Client: The target is an unannotated protein from an Actinomycetes bacterium, possibly just one domain of it: MRRSVRAGLVAVSMSTVVIAGCGGSSGSDSGSTDGATPPDVVAKGDDALKFDQARYAATAGSVEIELVNSGSQPHSLLIEKVSGFKKLSVSGKGDIDRGTATLEPGTYTIYCDVVGHRGAGMEAKLIIS

My starting binder is an antibody Fv, numbered sequentially along each chain: VH: QVQLVQSGAEVKKPGSSVKVSCKASGYTFTDYFINWVRQAPGQGLEWMGEILPKFGDTYYNEKFKAKATITADKSTSTAYMELSSLRSEDTAVYYCARTLDIKVGALAYWGQGTTVTVSS VL: DIQMTQSPSSLSASVGDRVTITCRASQDISNRLNWYQQKPGKAPKLLIYYADKLESGVPSRFSGSGSGTDFTFTISSLQPEDIATYFCQQFSSITLTFGGGTKVEIK

Folding the sequences together gives this model.
Amino acid sequence: MRRSVRAGLVAVSMSTVVIAGCGGSSGSDSGSTDGATPPDVVAKGDDALKFDQARYAATAGSVEIELVNSGSQPHSLLIEKVSGFKKLSVSGKGDIDRGTATLEPGTYTIYCDVVGHRGAGMEAKLIIS
Amino acid sequence: QVQLVQSGAEVKKPGSSVKVSCKASGYTFTDYFINWVRQAPGQGLEWMGEILPKFGDTYYNEKFKAKATITADKSTSTAYMELSSLRSEDTAVYYCARTLDIKVGALAYWGQGTTVTVSS
Amino acid sequence: DIQMTQSPSSLSASVGDRVTITCRASQDISNRLNWYQQKPGKAPKLLIYYADKLESGVPSRFSGSGSGTDFTFTISSLQPEDIATYFCQQFSSITLTFGGGTKVEIK
């Protein structure tokens, strides 16, 4: 699945991207770069087997969720009772995975399904209003 | 100013139930969690659970899940906690408290407490 | 559940003394820790949230520090009205848990 993309560490390939120069961006970027939109929820998993917050909030509708691995243990993110959301998975430090859920107003539980992690406390509230 | 005003003290017999109320004012009742915290005589504080009145969603400390039922009435801006099958060890002061913010689990506003005494 | 261990369980100090209370979490809670004061016969009062942020209206002699598992609460100069029991509380998990409390008395 689409796991995290270690991106290879692409060290930023920055490859140079050229630093085009000035700090200003040329106005040639266009709306097809949806990747520039920040996610609505960013959850970070760590080696203490926790999400970085016990409570997250977002506006109802299309909610983009990002899971970031801030430690070396693998983690996942599921939304309880939301079966249409494809679980997010990250395996190495710095890995990121993203997905979108359509959520009606309500309070949801997000959790990690890696064995033992939820029992150690890897779950949080997602308040959608 | 935010206020939480709780119902008065109760003396109950073992096996009965009690419903403690917590009337909120001074803020939008539906937008914040109301928490319930107990304190047995001479003891520390124990979190029992919380409710977000907007959706009626509740979260319980597993220790109290079979003992307590937390509800809210949006039309009266009042949260309730019902304790069932009372035993002497349920004797305590019960507090309601509101969080500082919906995302912050800091209990910034407290009711005055309701003493529940369970004795034969 | 995340256990919170406070120490000491009680202490006595003189007016003007610096008082330090510690709280240890059974696992990393980052900065998700609050401190409360409870005077006899009254409800608890929030003093500090997010480990080091002072709640509005709380005197500046109160402070907190720490991150991870080890946290410290300090009263820089104890006043007579600070006689109370102090509690830490974590909110890193959905289930909130409190420390056992530290009773502070004047000598």

Where does it sit?

Consultant: On target strands around Arg55, Thr107, Lys125 and Ile127, and on neighbouring loops, including the one from Asp46 to Ala54. All the structures and binding effects here come from computation, not measurement.

Client: What does heavy-chain F33Y do?

Consultant: The predicted effect is strongly positive, and this mutant becomes the running best. The CDR-H1 ring still rests on target Ile127, but the pose shifts. Heavy-chain Asp57 trades hydrogen bonds to target Thr107 for a salt bridge with Lys125, and heavy-chain Tyr59 gains a hydrogen bond to target Glu123. The added hydroxyl may work indirectly, by favoring this arrangement.

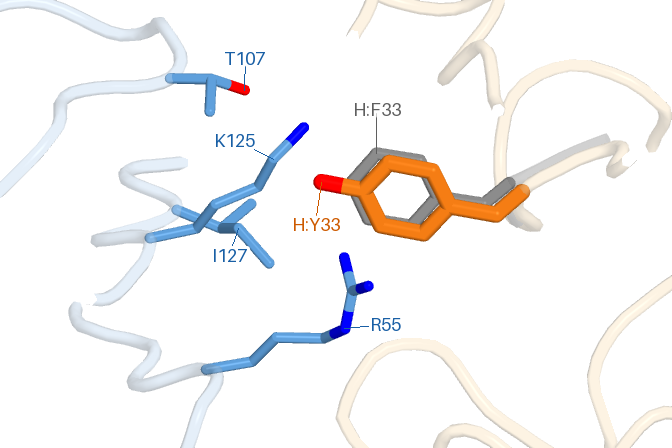
Heavy-chain F33Y, with the old side chain gray, the new one orange, and target Arg55, Thr107, Lys125 and Ile127 blue. Here and below, any dashes link polar atoms that lie close in one sampled model; the text follows the consensus of the predictions, so the two can differ.

Client: And heavy-chain G105N, in CDR-H3?

Consultant: It is predicted to be harmful, so we keep glycine. Asparagine reaches target Arg55 where glycine has no steady contact, and the backbone of heavy-chain Ile102 also hydrogen-bonds to that arginine. These gains don't explain the setback.

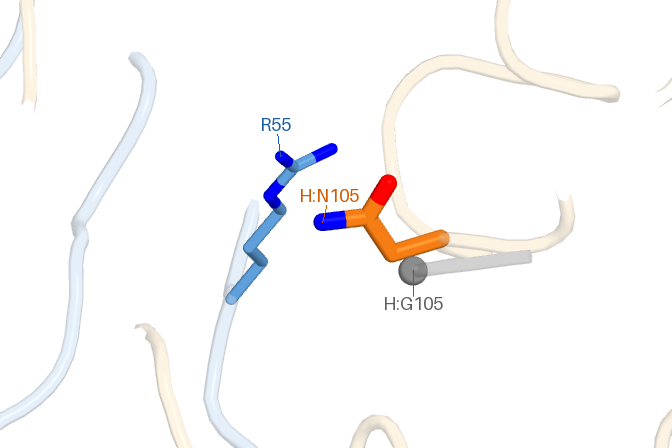
Heavy-chain G105N beside target Arg55.

Client: What about heavy-chain Y33S + light-chain D28V + light-chain S93N?

Consultant: The predicted effect is strongly negative, and no reliable pose emerges. Serine removes the ring lying against target Ile127, while the two light-chain residues being replaced only graze the target. Losing the ring is a plausible cause, but this mutant can't separate the changes.

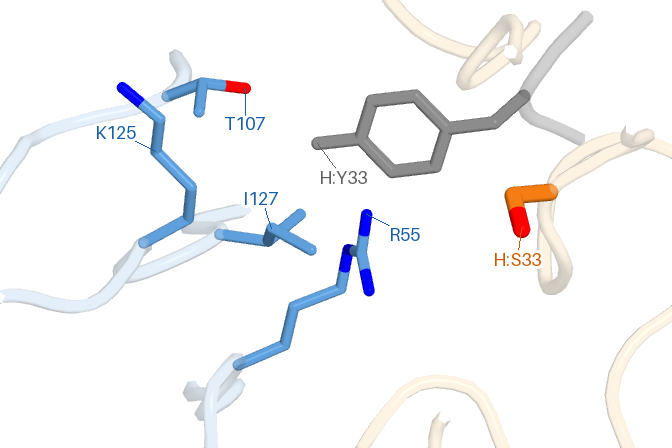
Heavy-chain Y33S with target Arg55, Thr107, Lys125 and Ile127.

Client: Suppose I combine heavy-chain G105N + light-chain S30D + light-chain S93R?

Consultant: Together they are predicted to be helpful, and all three enter the running best. The pose shifts. In CDR-L3, Ser93 only brushes target Ala54, whereas Arg93 hydrogen-bonds to the backbone of target Ala48 and lies against Lys50 and Gly121. CDR-L1 position 30, previously without steady contact, forms a salt bridge with target Lys50, though near the like-charged Asp46. Heavy-chain Asn105 again meets target Arg55. Since it hurts alone, the light-chain pair probably supplies the gain.

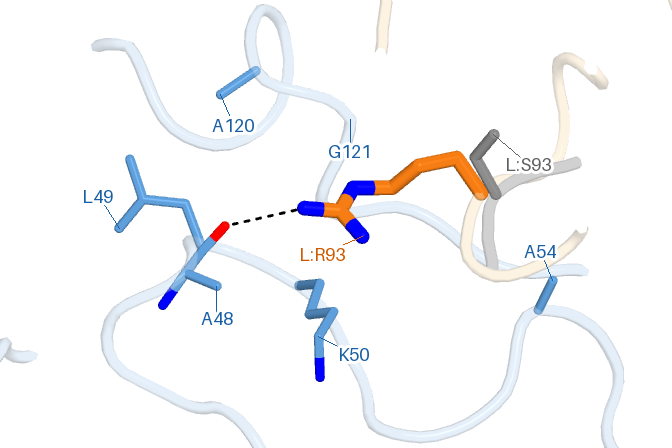
Light-chain S93R with target Ala48, Lys50 and Gly121.

Client: How does heavy-chain E50W fare?

Consultant: It is predicted to be very harmful. Glu50, in CDR-H2, forms a salt bridge with target Arg55. Tryptophan removes the charge and adds bulk, and the mutant has no dependable pose.

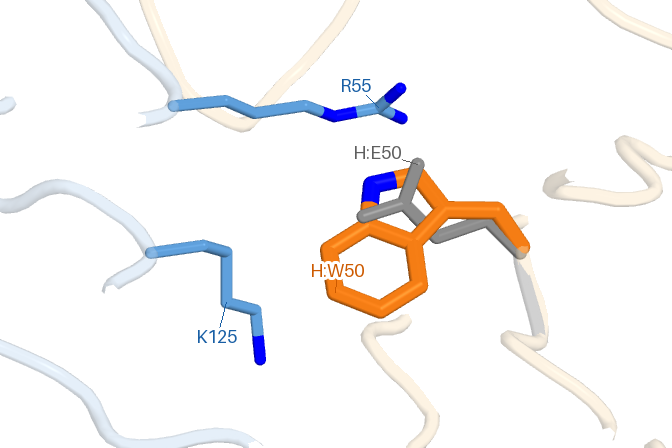
Heavy-chain E50W laid onto the earlier pose, with target Arg55 and Lys125.

Client: And heavy-chain K103D?

Consultant: Here the predicted effect is sharply negative. This CDR-H3 lysine only skims target Arg55 and Ala57. Aspartate settles against Arg55 without a salt bridge, and the pose moves. Heavy-chain Tyr33 and Asp57 gain hydrogen bonds, but Asp57 loses target Lys125, and heavy-chain Tyr59 loses both Lys125 and Glu123. The rearrangement seems to cost more than it returns.

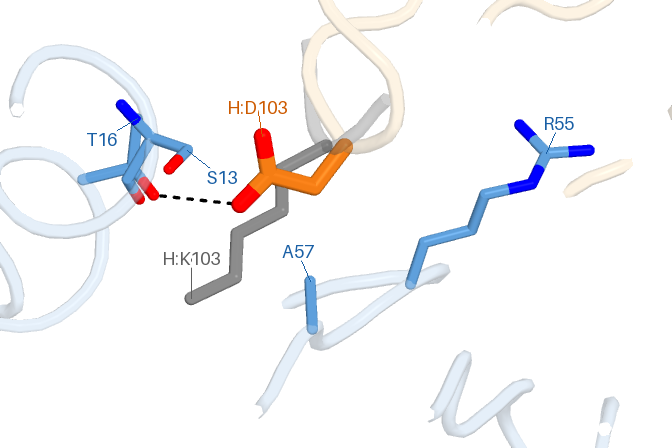
Heavy-chain K103D, with the old binder laid onto the new pose, near target Arg55 and Ala57.

Client: What happens with heavy-chain E50R?

Consultant: Its predicted effect is heavily negative, with no trustworthy pose. A positive charge replaces the acidic partner of target Arg55. Arginine and tryptophan are both larger than glutamate and neither is acidic, so charge, fit or both may matter.

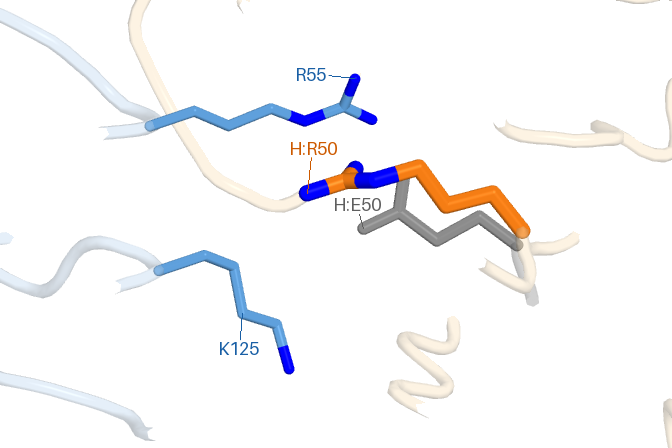
Heavy-chain E50R laid onto the earlier pose, with target Arg55 and Lys125.

Client: Next, heavy-chain D57N + heavy-chain N105G + light-chain D30S?

Consultant: That set is predicted to be very harmful. Heavy-chain Asn57, in CDR-H2, hydrogen-bonds to target Thr107 but gives up the salt bridge with Lys125. Light-chain Ser30 loses the bridge to target Lys50, and the contacts of heavy-chain 105 and 102 with target Arg55 disappear. With so much lost at once, no single change can be blamed.

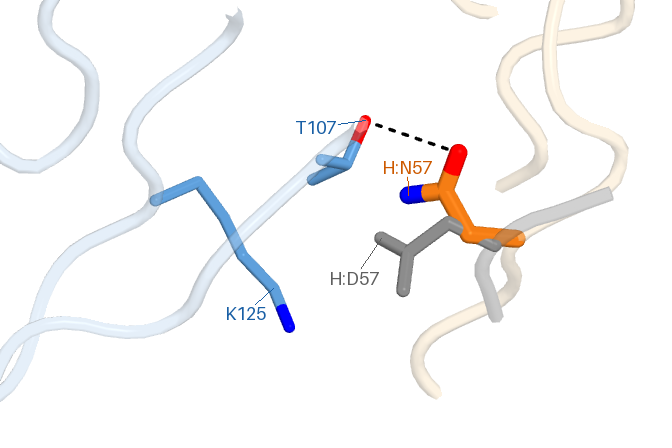
Heavy-chain D57N with target Thr107 and Lys125.

Client: What does light-chain I94A do?

Consultant: The predicted effect is negative, and large. This CDR-L3 isoleucine lies across target Glu123, Ala124 and Lys125, while alanine merely grazes Ala54. Heavy-chain Asp57 and Tyr59 also lose their hold on that strand, suggesting that the larger hydrophobic side chain helps seat both chains.

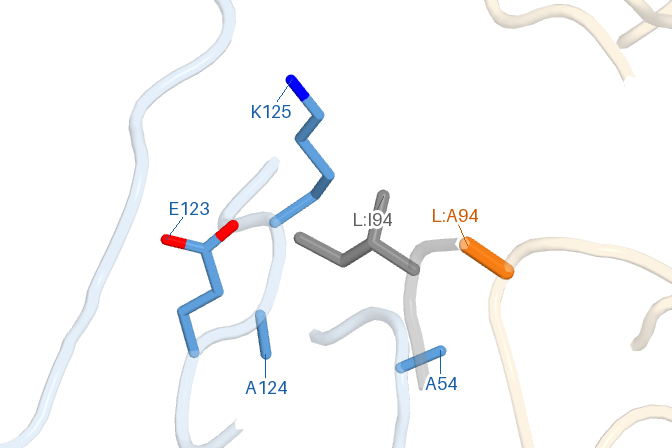
Light-chain I94A with target Ala54, Glu123, Ala124 and Lys125.

Client: And heavy-chain D57N by itself?

Consultant: Alone, it is predicted to be severely harmful, leaving no reliable pose. Asparagine is nearly the same shape as aspartate but uncharged, which points to the salt bridge with target Lys125 as the important feature.

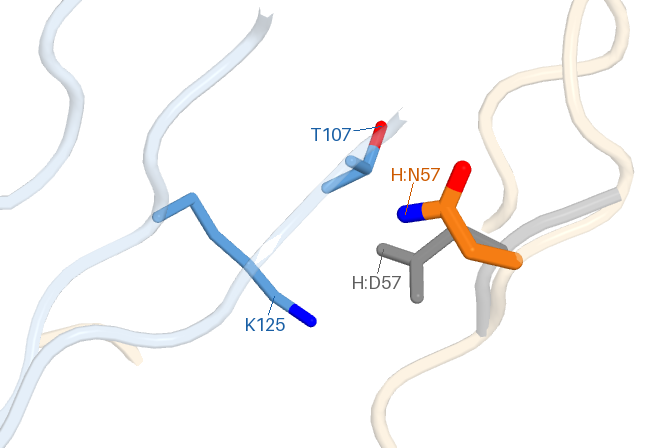
Heavy-chain D57N laid onto the earlier pose, with target Thr107 and Lys125.

Client: How about heavy-chain Y33F + heavy-chain D57N + light-chain R93S?

Consultant: The predicted effect is strongly negative, and the pose can't be placed with confidence. The mutant drops a hydroxyl, the charge facing target Lys125 and the arginine reaching target Ala48. D57N alone is similarly damaging, so this says little about the other two.

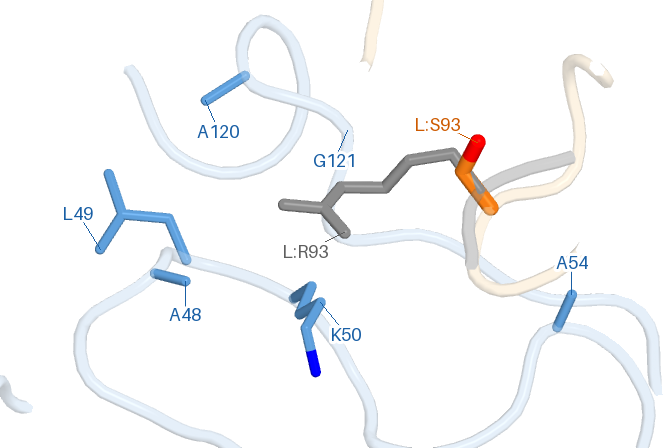
Light-chain R93S with target Ala48, Lys50 and Gly121.

Client: Then just heavy-chain Y33F?

Consultant: That reversal is predicted to be harmful. Either ring contacts target Arg55 and Ile127, but with phenylalanine, heavy-chain Asp57 abandons target Lys125 and hydrogen-bonds to Thr107 again. This mirrors the first mutant and supports an indirect role for the hydroxyl.

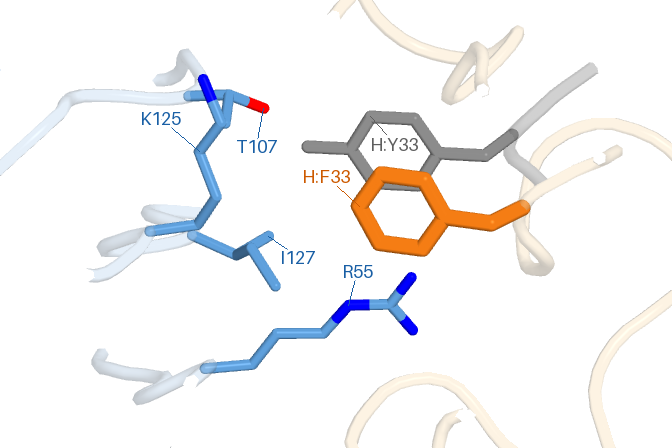
Heavy-chain Y33F with target Arg55, Thr107, Lys125 and Ile127.

Client: And just light-chain R93S?

Consultant: Its predicted effect is very negative. Serine loses the contacts with target Ala48, Lys50 and Gly121 and only brushes Ala54. The salt bridge from light-chain Asp30 to target Lys50 goes too, so the long arginine appears to hold the light chain against this loop.

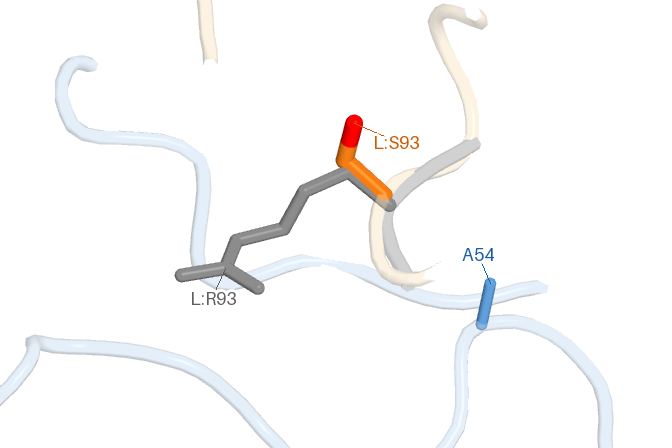
Light-chain R93S, with the old binder laid onto the new pose, near target Ala54.

Client: What about heavy-chain T99D?

Consultant: It is predicted to be helpful, and it joins the running best. This CDR-H3 threonine hardly reaches target Arg55, but aspartate forms a salt bridge with it. Arginine can engage more than one carboxylate, so Asp99 likely complements heavy-chain Glu50.

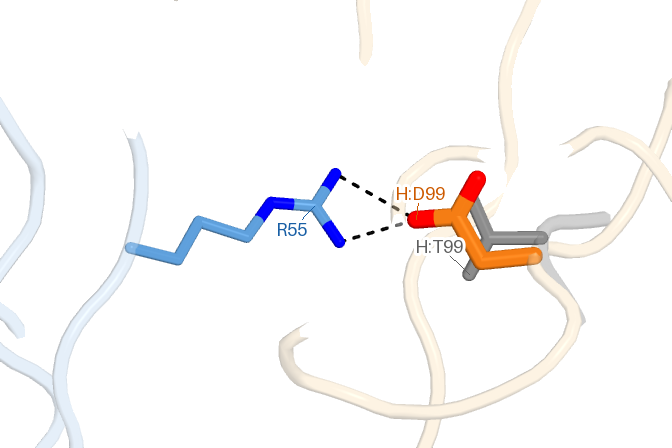
Heavy-chain T99D beside target Arg55.

Client: And heavy-chain Y59G?

Consultant: It is predicted to be harmless but brings no clear gain, so tyrosine stays. Glycine at this CDR-H2 position loses the hydrogen bond to target Glu123 and most of the contact with Lys125. Perhaps in compensation, the backbone of heavy-chain Thr58 hydrogen-bonds to target Lys125, and heavy-chain Leu52 meets target Ile127.

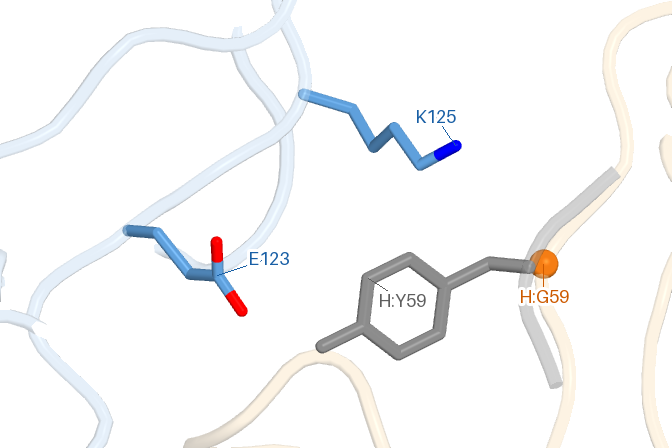
Heavy-chain Y59G with target Glu123 and Lys125.

Client: Which design comes out best overall?

Consultant: The one with heavy-chain F33Y + T99D + G105N and light-chain S30D + S93R. It is predicted to be far better than the start, with a confidently modelled interface. Its sequence is: VH: QVQLVQSGAEVKKPGSSVKVSCKASGYTFTDYYINWVRQAPGQGLEWMGEILPKFGDTYYNEKFKAKATITADKSTSTAYMELSSLRSEDTAVYYCARDLDIKVNALAYWGQGTTVTVSS VL: DIQMTQSPSSLSASVGDRVTITCRASQDIDNRLNWYQQKPGKAPKLLIYYADKLESGVPSRFSGSGSGTDFTFTISSLQPEDIATYFCQQFSRITLTFGGGTKVEIK

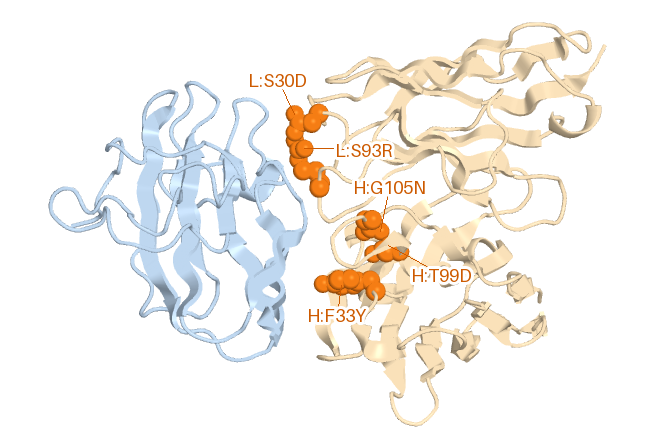
The final complex, with the target pale blue, the binder pale orange and side chains that differ from the start as orange spheres.

Client: So what does this target want from a binder?

Consultant: The predictions favor acidic partners for its basic residues: heavy-chain Glu50 and Asp99 for target Arg55, and heavy-chain Asp57 for target Lys125. They favor an aromatic ring at heavy-chain 33 against target Ile127, with tyrosine preferred to phenylalanine. On the light chain, they favor a long arginine at 93 reaching the target's Ala48 to Lys50 loop, and a bulky hydrophobic residue like Ile94 across target Glu123 to Lys125. Light-chain Asp30 and heavy-chain Asn105 are carried along without a separately shown benefit, and heavy-chain Tyr59 looks dispensable.

The predictions argue against neutralizing heavy-chain 57, putting large or positive residues at heavy-chain 50, and shrinking light-chain 93 or 94. Nor does every acid near target Arg55 help: at heavy-chain 103, where aspartate shifts the pose, they favor keeping lysine.